Researcher: The surface our binder covers on mammalian peptidoglycan-recognition protein is a helix bearing tyrosines, isoleucines and a methionine, along with neighbouring loops. The binder is a helical miniprotein of 68 residues.

Target: LFQDAEGMHKTPLAIDILQGTAGECPDIVPRSSWGAQDTDCSKLPGPAKYVVIIHTGGRNCNETEECQIALRYIQSYHIEKMKFCDIAYNFLVGEDGKAYEGVGWDTEGAHTYGYNDIGLGIAFMGLFTDNPPNDAALKAAQDLIQCSVDKGYLDPDYLLVGHSDVVNTLSPAQALYDQIKTCPHFKH

Starting binder: MSLSKSEKLELQAGAFILLLNAGDKKPVAIAKADYKEMTPEQRAFFKKLFAEEGGNPKIKEMLKDFFD

Co-folded model of the target and the binder:
């Protein structure tokens, strides 16, 4: 049983809502909509067993146009400077309340050494040291995770971890980390 | 409608974290090449980030004298 780290009396109802959502994904902004470059990268070998929660760092994007500009920059930087095959994350979530397709469900990410071939990396766009993501972003992430299970891309017994649980990093930063500790599948 | 210099640096920081946590030494060569093209402001920013972030110890050791 998990509580909202904010202490706002968000209780099992949010868990019940997530568990009751079946068969339909939320709107996920596709790569073509934010202007992604096309790539051909290594495929994920099977259903993921982990969700890794990450932050991109930088400024939070509160509007869709802002988020799309940041996505194009992030992808370009990952490909051109970091020499990754594509944007490192499987999906991203903006504070505009939308989920964004990174490399998607079928492609191996480049976000977490040891977890790229067994995990979905979900990056919240921004920096969340002092404040957690807004409720719309948290809802979008929850809906995306449930959709991933419903579609068979994520093992129903998946484990959710923060980036800092599995690699040596500050990501996803303290306030977001405190939120995810209350999630049903968080690995203690 | 473009990202500010400061916004770009912060997004680059997010990518640098991924690089520091790589499993082999290929990213070390990439980091060194990028450093040579950095402005003094960018170098100062990444030196601070390097000191503050953890990372794969093997990668950090290979880079320690280059940034610090």
């Amino acid at each position: 049983l998990f509580q909202d780290a904010e202490g706002m009396h968000k209780t099992p109802l949010a868990i019940d809502i997530l568990q009751g959502t079946a068969g339909e994904c939320p709107d996920i902004v596709p790569r073509s909509s934010w202007g992604a470059q096309d790539t051909d990268c290594s495929k994920l070998p099977g259903p993921a067993k982990y969700v890794v929660i990450i932050h991109t760092g930088g400024r939070n994007c509160n509007e869709t146009e802002e988020c799309q500009i940041a996505l194009r920059y992030i992808q370009s930087y990952h490909i051109e400077k970091m020499k990754f095959c594509d944007i490192a994350y499987n999906f991203l979530v903006g504070e505009d309340g939308k989920a964004y397709e990174g490399v998607g469900w079928d492609t191996e990410g480049a976000h977490t050494y040891g977890y790229n071939d067994i995990g979905l990396g979900i990056a919240f766009m921004g920096l969340f040291t002092d404040n957690p993501p807004n409720d719309a972003a948290l809802k979008a992430a929850q809906d995306l995770i449930q959709c991933s299970v419903d579609k068979g891309y994520l093992d129903p017994d998946y484990l959710l971890v923060g980036h800092s649980d599995v690699v040596n990093t500050l990501s996803p930063a303290q306030a977001l980390y405190d939120q995810i500790k209350t999630c049903p599948h968080f690995k203690h | 409608m473009s990202l500010s210099k400061s916004e770009k640096l912060e997004l680059q920081a997010g990518a640098f974290i991924l690089l520091l946590n790589a499993g082999d030494k290929k990213p070390v060569a990439i980091a060194k090449a990028d450093y040579k093209e950095m402005t003094p402001e960018q170098r100062a920013f990444f030196k601070k980030l390097f000191a503050e972030e953890g990372g794969n110890p093997k990668i950090k050791e290979m880079l320690k004298d280059f940034f610090d």

Modeller: Nothing here comes from an assay; structures and binding effects alike are predictions. The binder's first helix lies across target Y73, Y77 and M82, with binder E7 forming a salt bridge to target R59. Its second helix meets target K81 to K83, and its third reaches target T169 and L170.

Researcher: Take the binder substitutions L11Y+G14Q+D34I. L11 rests on target Y73 and I74, G14 grazes target T56 and Y89, and D34 meets target K81. Do they make the association less stable?

Modeller: No, it is predicted to become far more stable, so this becomes the template, the design that further substitutions build on. Y11 keeps leucine's contacts, adds target G57, G58 and A70, and hydrogen-bonds to the target's R59 backbone. Q14 hydrogen-bonds to target H55, and I34 lies against target M82. Fuller packing and new polar contacts probably help, though no single substitution can take the credit.

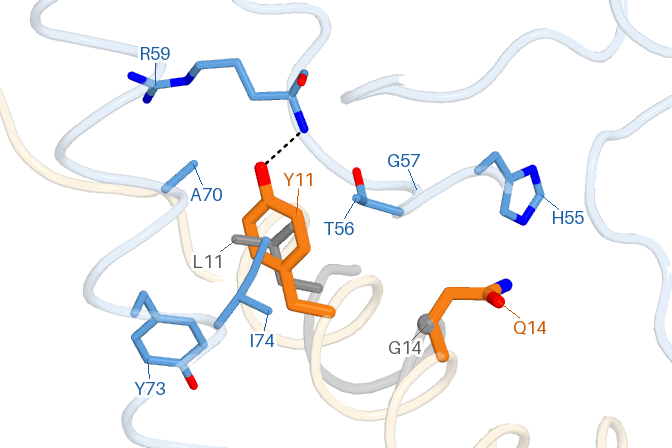
L11Y and G14Q near target H55, R59 and Y73, with old side chains gray, new ones orange and target residues blue. Only one of the repeated predictions is pictured each time, with dashes for its possible hydrogen bonds; only those that persist from model to model count as bonds in the text.

Researcher: How does E7Y+E52K+E53D alter the interaction? E7 pairs with target R59, E52 has no lasting contact, and E53 hydrogen-bonds to target T169 and the L170 backbone.

Modeller: The predicted interaction is greatly diminished, and the template stays. No reliable pose emerges, but losing the salt bridge and shortening the acid at binder position 53 are plausible causes.

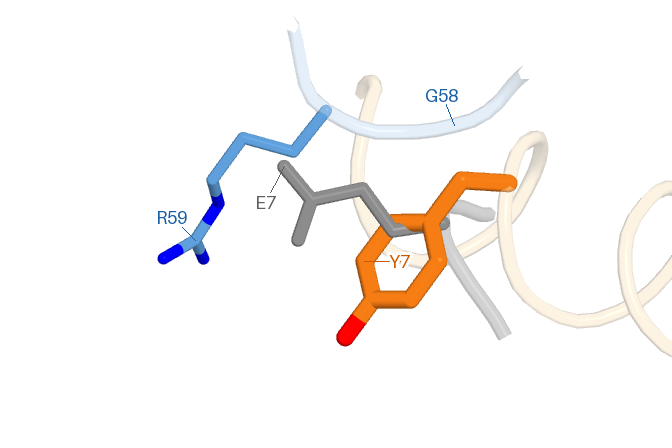
E7Y beside target G58 and R59, with the variant laid onto the template's pose.

Researcher: E7N+Q12F replaces that same glutamate, plus Q12, which hydrogen-bonds to target Y73 and leans on Y77. Is it worth synthesizing for tighter binding?

Modeller: No, it is expected to bind far worse. Its placement is uncertain, but asparagine lacks the charge for a salt bridge and phenylalanine lacks glutamine's hydrogen-bonding amide, so both may contribute.

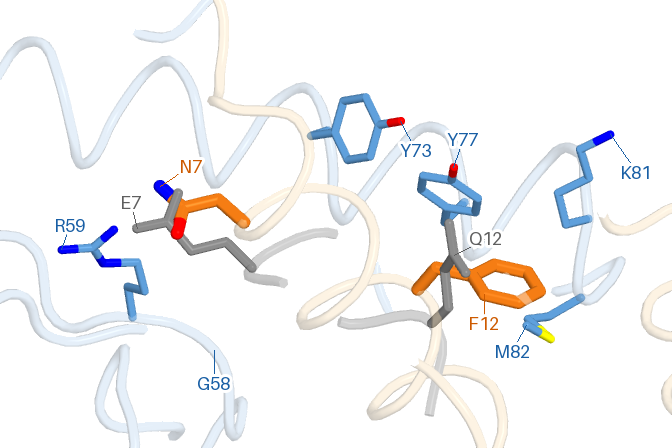
Q12F and E7N with target R59, Y73 and Y77.

Researcher: What happens with E7A+K60I? E7 has its bridge to target R59, while K60 makes no steady contact.

Modeller: Predicted binding gets weaker. A7 loses touch with the target, I60 only brushes target N168, and binder S2 and Y11 lose their hydrogen bonds to target R59. The salt bridge may help organize that corner.

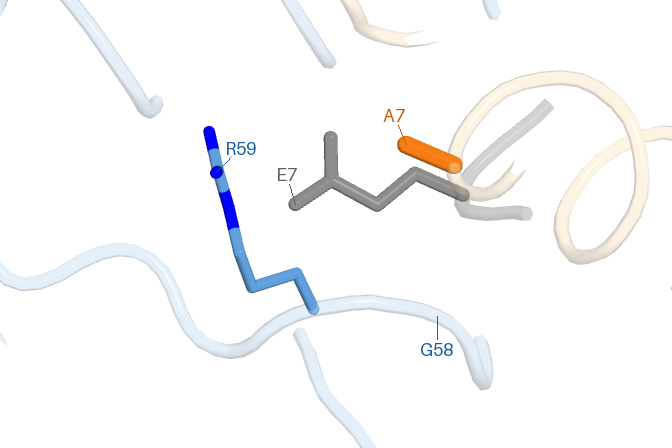
E7A next to target G58 and R59.

Researcher: Binder Q14 bonds to target H55, A15 sits against target Y77 and M82, and E53 holds target T169 and L170. Describe Q14D+A15V+E53Q.

Modeller: Decline, and the predicted drop is large. Without a trustworthy pose, contacts cannot explain it. Branched valine might crowd alanine's site, but both other substitutions alter hydrogen-bonding residues.

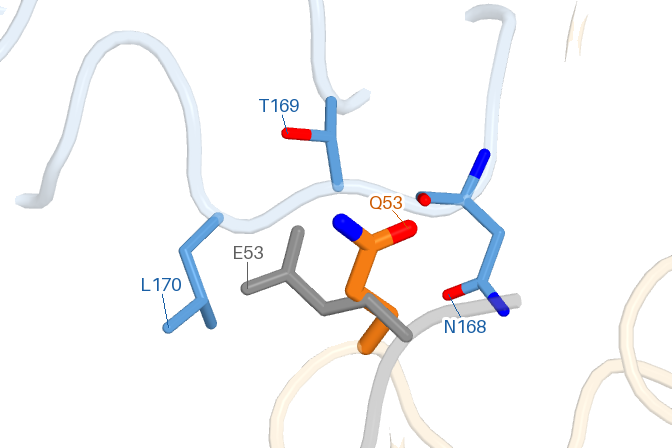
E53Q near target N168, T169 and L170, with the variant laid onto the template's pose.

Researcher: Does A15S alone, at that spot against target Y77 and M82, make the association less stable?

Modeller: No, computed stability is about the same, so the template keeps alanine. S15 retains both contacts and adds a hydrogen bond to target H78. That bond may only repay the cost of stripping water from the hydroxyl.

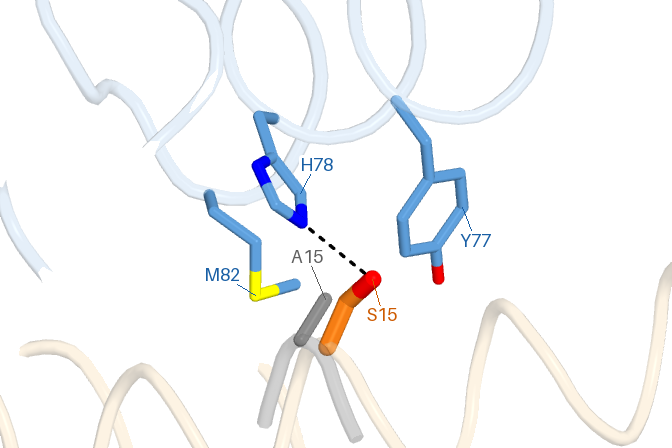
A15S among target Y77, H78 and M82.

Researcher: How does Y11F+L19A+N56E alter the interaction? Y11 spans the target's helix and G57 to R59 loop, L19 touches target M82 and F84, and N56 skims target Y113.

Modeller: It is greatly diminished in the prediction. F11 cannot make the hydroxyl's bond to target R59 and loses target G58 and A70. A19 hardly reaches leucine's partners, E56 has no steady contact, and binder Q14 and N21 each lose a hydrogen bond. Trimming two interface side chains probably loosens the whole helix.

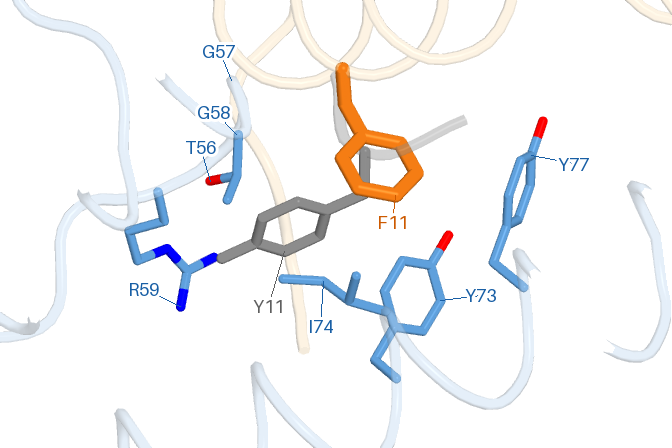
Y11F with target G57, R59, Y73 and I74.

Researcher: Is I17V+I34R+E53Q worth making for tighter binding? I17 grazes target T169, I34 rests on target M82, and E53 bonds to target T169 and L170.

Modeller: No, it is predicted to bind worse. V17 remains marginal, and R34 keeps target M82 while bonding to the K81 backbone. Q53 still touches target L170 but loses both hydrogen bonds, which may outweigh that gain.

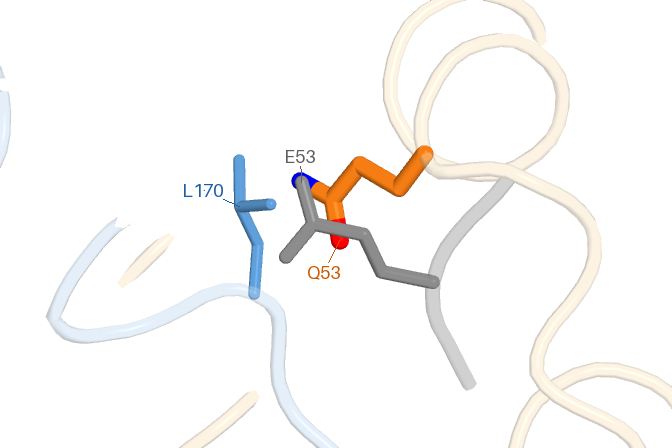
E53Q beside target L170, with the old binder laid onto the new pose.

Researcher: Binder N56 only skims target Y113. What happens if we go with N56S?

Modeller: Nothing really; predicted binding is roughly unchanged, and the template stands. S56 grazes target N168, which binder K58 and I59 now touch, while binder E53 loses its packing against target T169. These small shifts may cancel.

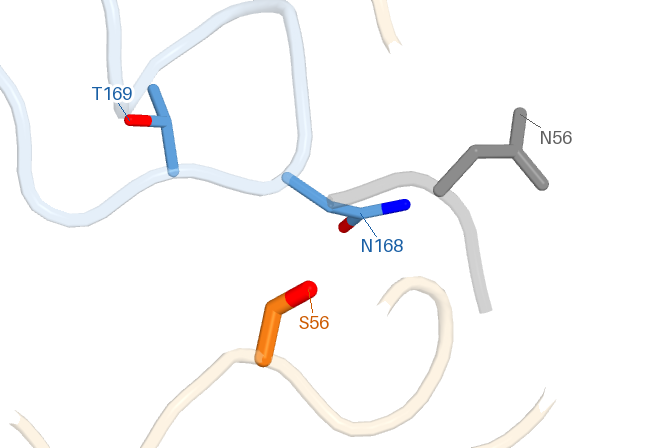
N56S near target N168 and T169, with the old binder laid onto the new pose.

Researcher: Binder E10 lies on target G57 and G58, and Q14 engages target H55 and T56. A verdict on E10D+Q14G?

Modeller: Decline, as modelled. D10 reaches only target G58, while G14 loses the bond to target H55 and scarcely meets T56. The shorter residues seem to leave this stretch underfilled.

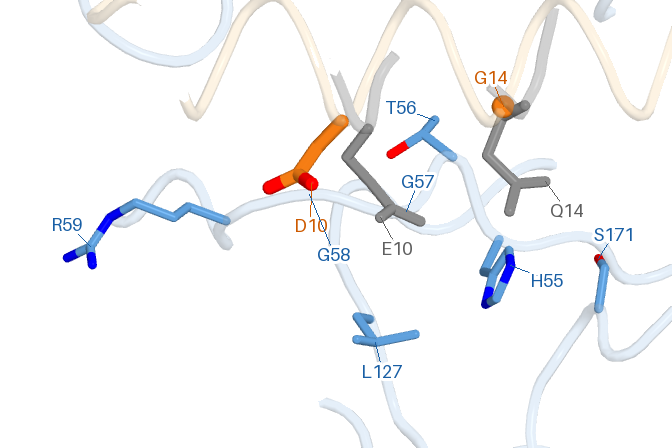
E10D and Q14G with target H55, T56, G57 and G58.

Researcher: Does Q12V destabilize the association? The glutamine bonds to target Y73 and lies against Y77.

Modeller: Yes, the predicted association is less stable. V12 keeps target Y77 but cannot hydrogen-bond to Y73, and several contacts elsewhere slip. As a lone substitution, it suggests that the amide offers something packing does not replace.

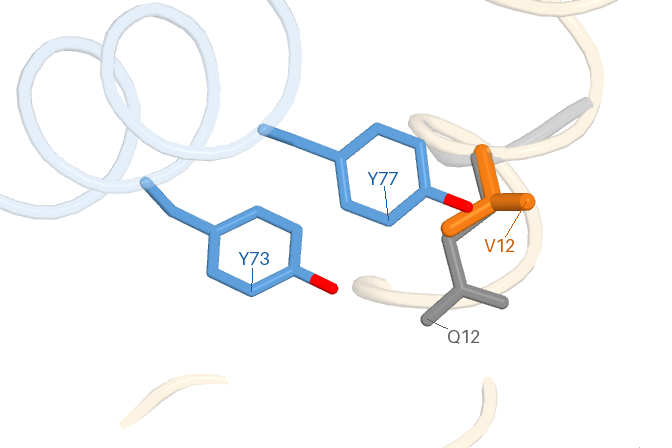
Q12V beside target Y73 and Y77.

Researcher: How does S2E+Q12W+K25E alter the interaction? S2 bonds through its backbone to target R59, Q12 engages those two tyrosines, and K25 has no regular partner.

Modeller: The modelled interaction is diminished. W12 covers target Y77 and M82 without the Y73 bond, E2 loses target R59 and just brushes Y73, and E25 stays free. Extra aromatic surface apparently fails to make up for the lost bonds.

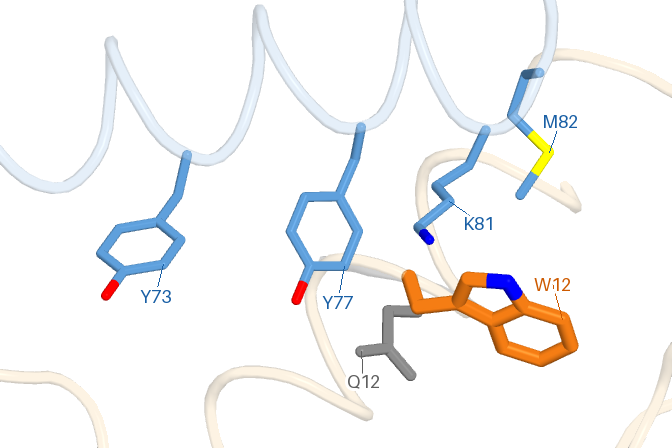
Q12W with target Y73, Y77, K81 and M82.

Researcher: Would E7D+F16E+I30V be worth synthesizing? E7 pairs with target R59, F16 grazes target M82, and I30 has no steady contact in the template.

Modeller: No, predicted binding is far worse, with no dependable pose. Aspartate may be too short for the bridge, and a charge replacing phenylalanine may disturb packing, but both are guesses.

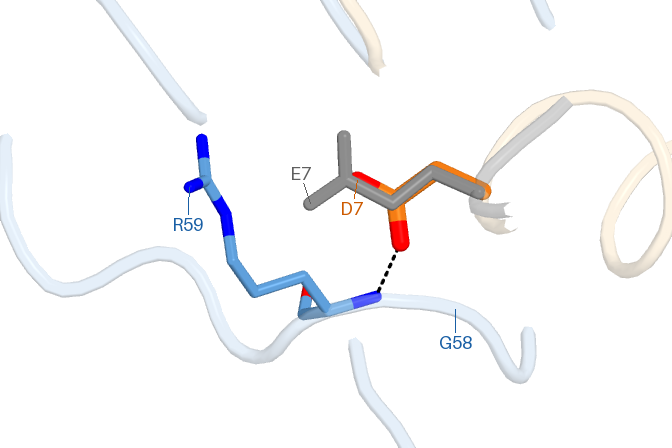
E7D next to target G58 and R59.

Researcher: What happens with D24G? That aspartate sits in a binder loop, with no lasting target contact.

Modeller: Predicted binding improves, and this becomes the template. G24 makes no steady contact either. Binder I59 gains target N168, while binder N21 loses a backbone bond to target Y113. Those contacts hardly explain the gain; glycine may ease the turn between helices.

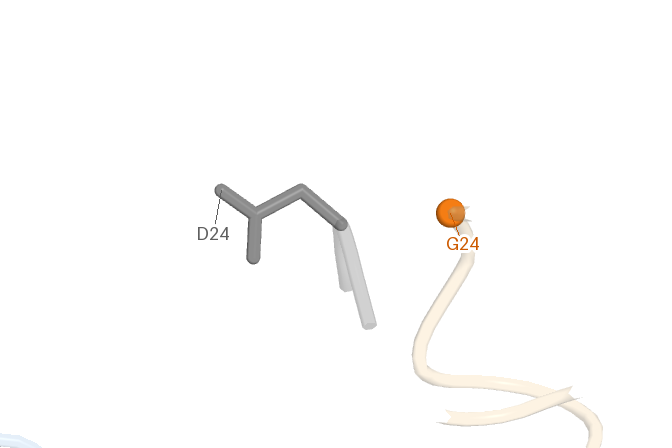
D24G, with the old binder laid onto the new pose and no target residue close enough to draw.

Researcher: I34D restores the starting residue where isoleucine touches target M82. In a word?

Modeller: Decline, by prediction. D34 meets target K81 instead, and binder Y11 loses its bond to the target's R59 backbone. In this template, nonpolar contact with methionine seems more useful than an acid near lysine.

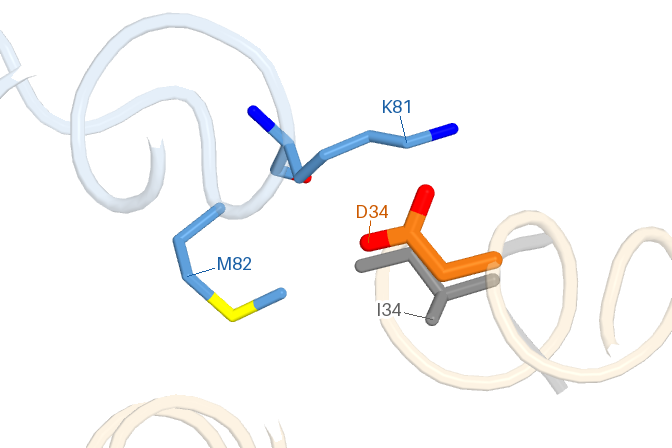
I34D beside target K81 and M82.

Researcher: Does A15K+E53L make the association less stable? A15 nestles against target Y77 and M82, and E53 now rests on target L170.

Modeller: Yes, far less stable in the prediction, and the pose is unresolved. A long, charged lysine probably fits poorly where alanine and serine are tolerated, though losing the glutamate could also matter.

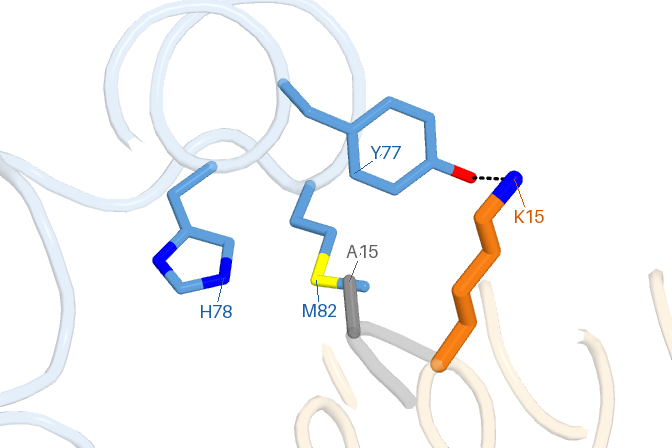
A15K among target Y77, H78 and M82.

Researcher: How does M1W+L3I+Y11Q alter the interaction? M1 touches target R59, E66 and I69; L3 touches target R59, I69, A70 and Y73; Y11 spans the target's helix and loop.

Modeller: The computed interaction is greatly diminished. W1 gains a hydrogen bond to target E66, but I3 disengages and Q11 keeps only target G58 and Y73. Losing both the ring and leucine's packing probably strips away much of the nonpolar contact.

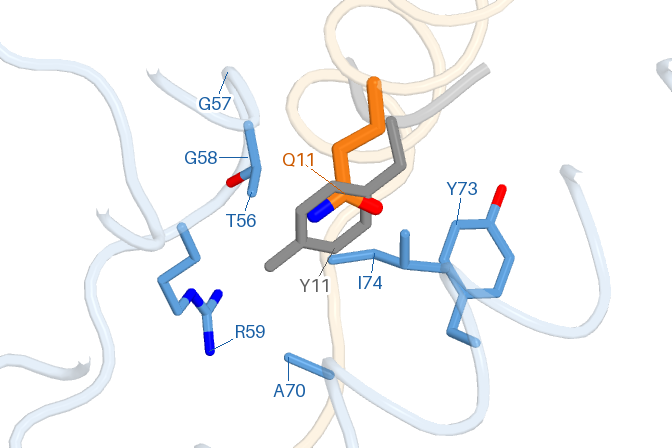
Y11Q with target G57, G58, A70, Y73 and I74.

Researcher: Is I34D+F45E worth synthesizing for tighter binding? I34 lies on target M82, and F45, in the binder's third helix, has no steady target contact.

Modeller: Yes, likely worth it: predicted binding improves, and it becomes the template. D34 now hydrogen-bonds to target Y77 and touches K81 and M82. Binder F16 and I30 also settle against target M82, although Y11 loses its bond to target R59. E45 stays off the interface. Since I34D alone does worse, F45E makes the difference here, perhaps by shifting how the binder's helices sit together.

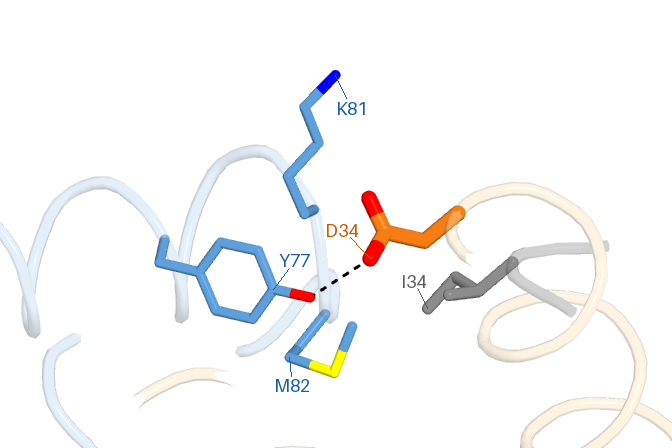
I34D with target Y77, K81 and M82.

Researcher: Which design is best overall?

Modeller: That one, predicted to bind far better than the start. It carries L11Y+G14Q+D24G+F45E, with position 34 back to aspartate.

Final binder: MSLSKSEKLEYQAQAFILLLNAGGKKPVAIAKADYKEMTPEQRAEFKKLFAEEGGNPKIKEMLKDFFD

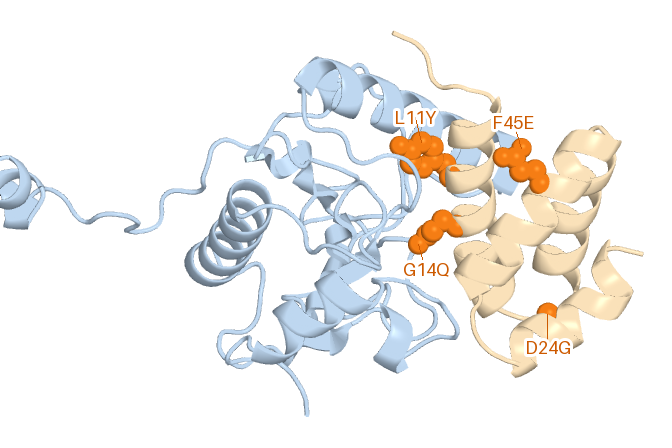
The final complex, with the target pale blue, the binder pale orange and side chains that differ from the start as orange spheres.

Researcher: So what does this target want from a binder?

Modeller: The predictions favor a first helix that combines packing with polar anchors: glutamate at 7 for target R59, tyrosine at 11 between the target's helix and loop, and glutamines at 12 and 14 for target Y73 and H55. Binder position 15 suits a small residue, while leucines at 18 and 19 cover the patch around target F84. Glutamate at 53 appears worth keeping near target L170, though it is never changed alone.

Away from the interface, the predictions favor glycine at binder position 24, and glutamate at 45 when 34 is aspartate; with phenylalanine at 45, isoleucine does better at 34. They argue against replacing binder E7, trimming positions 11, 14 or 19, enlarging 15 beyond serine, or making 12 hydrophobic, though most of that evidence comes from combined substitutions.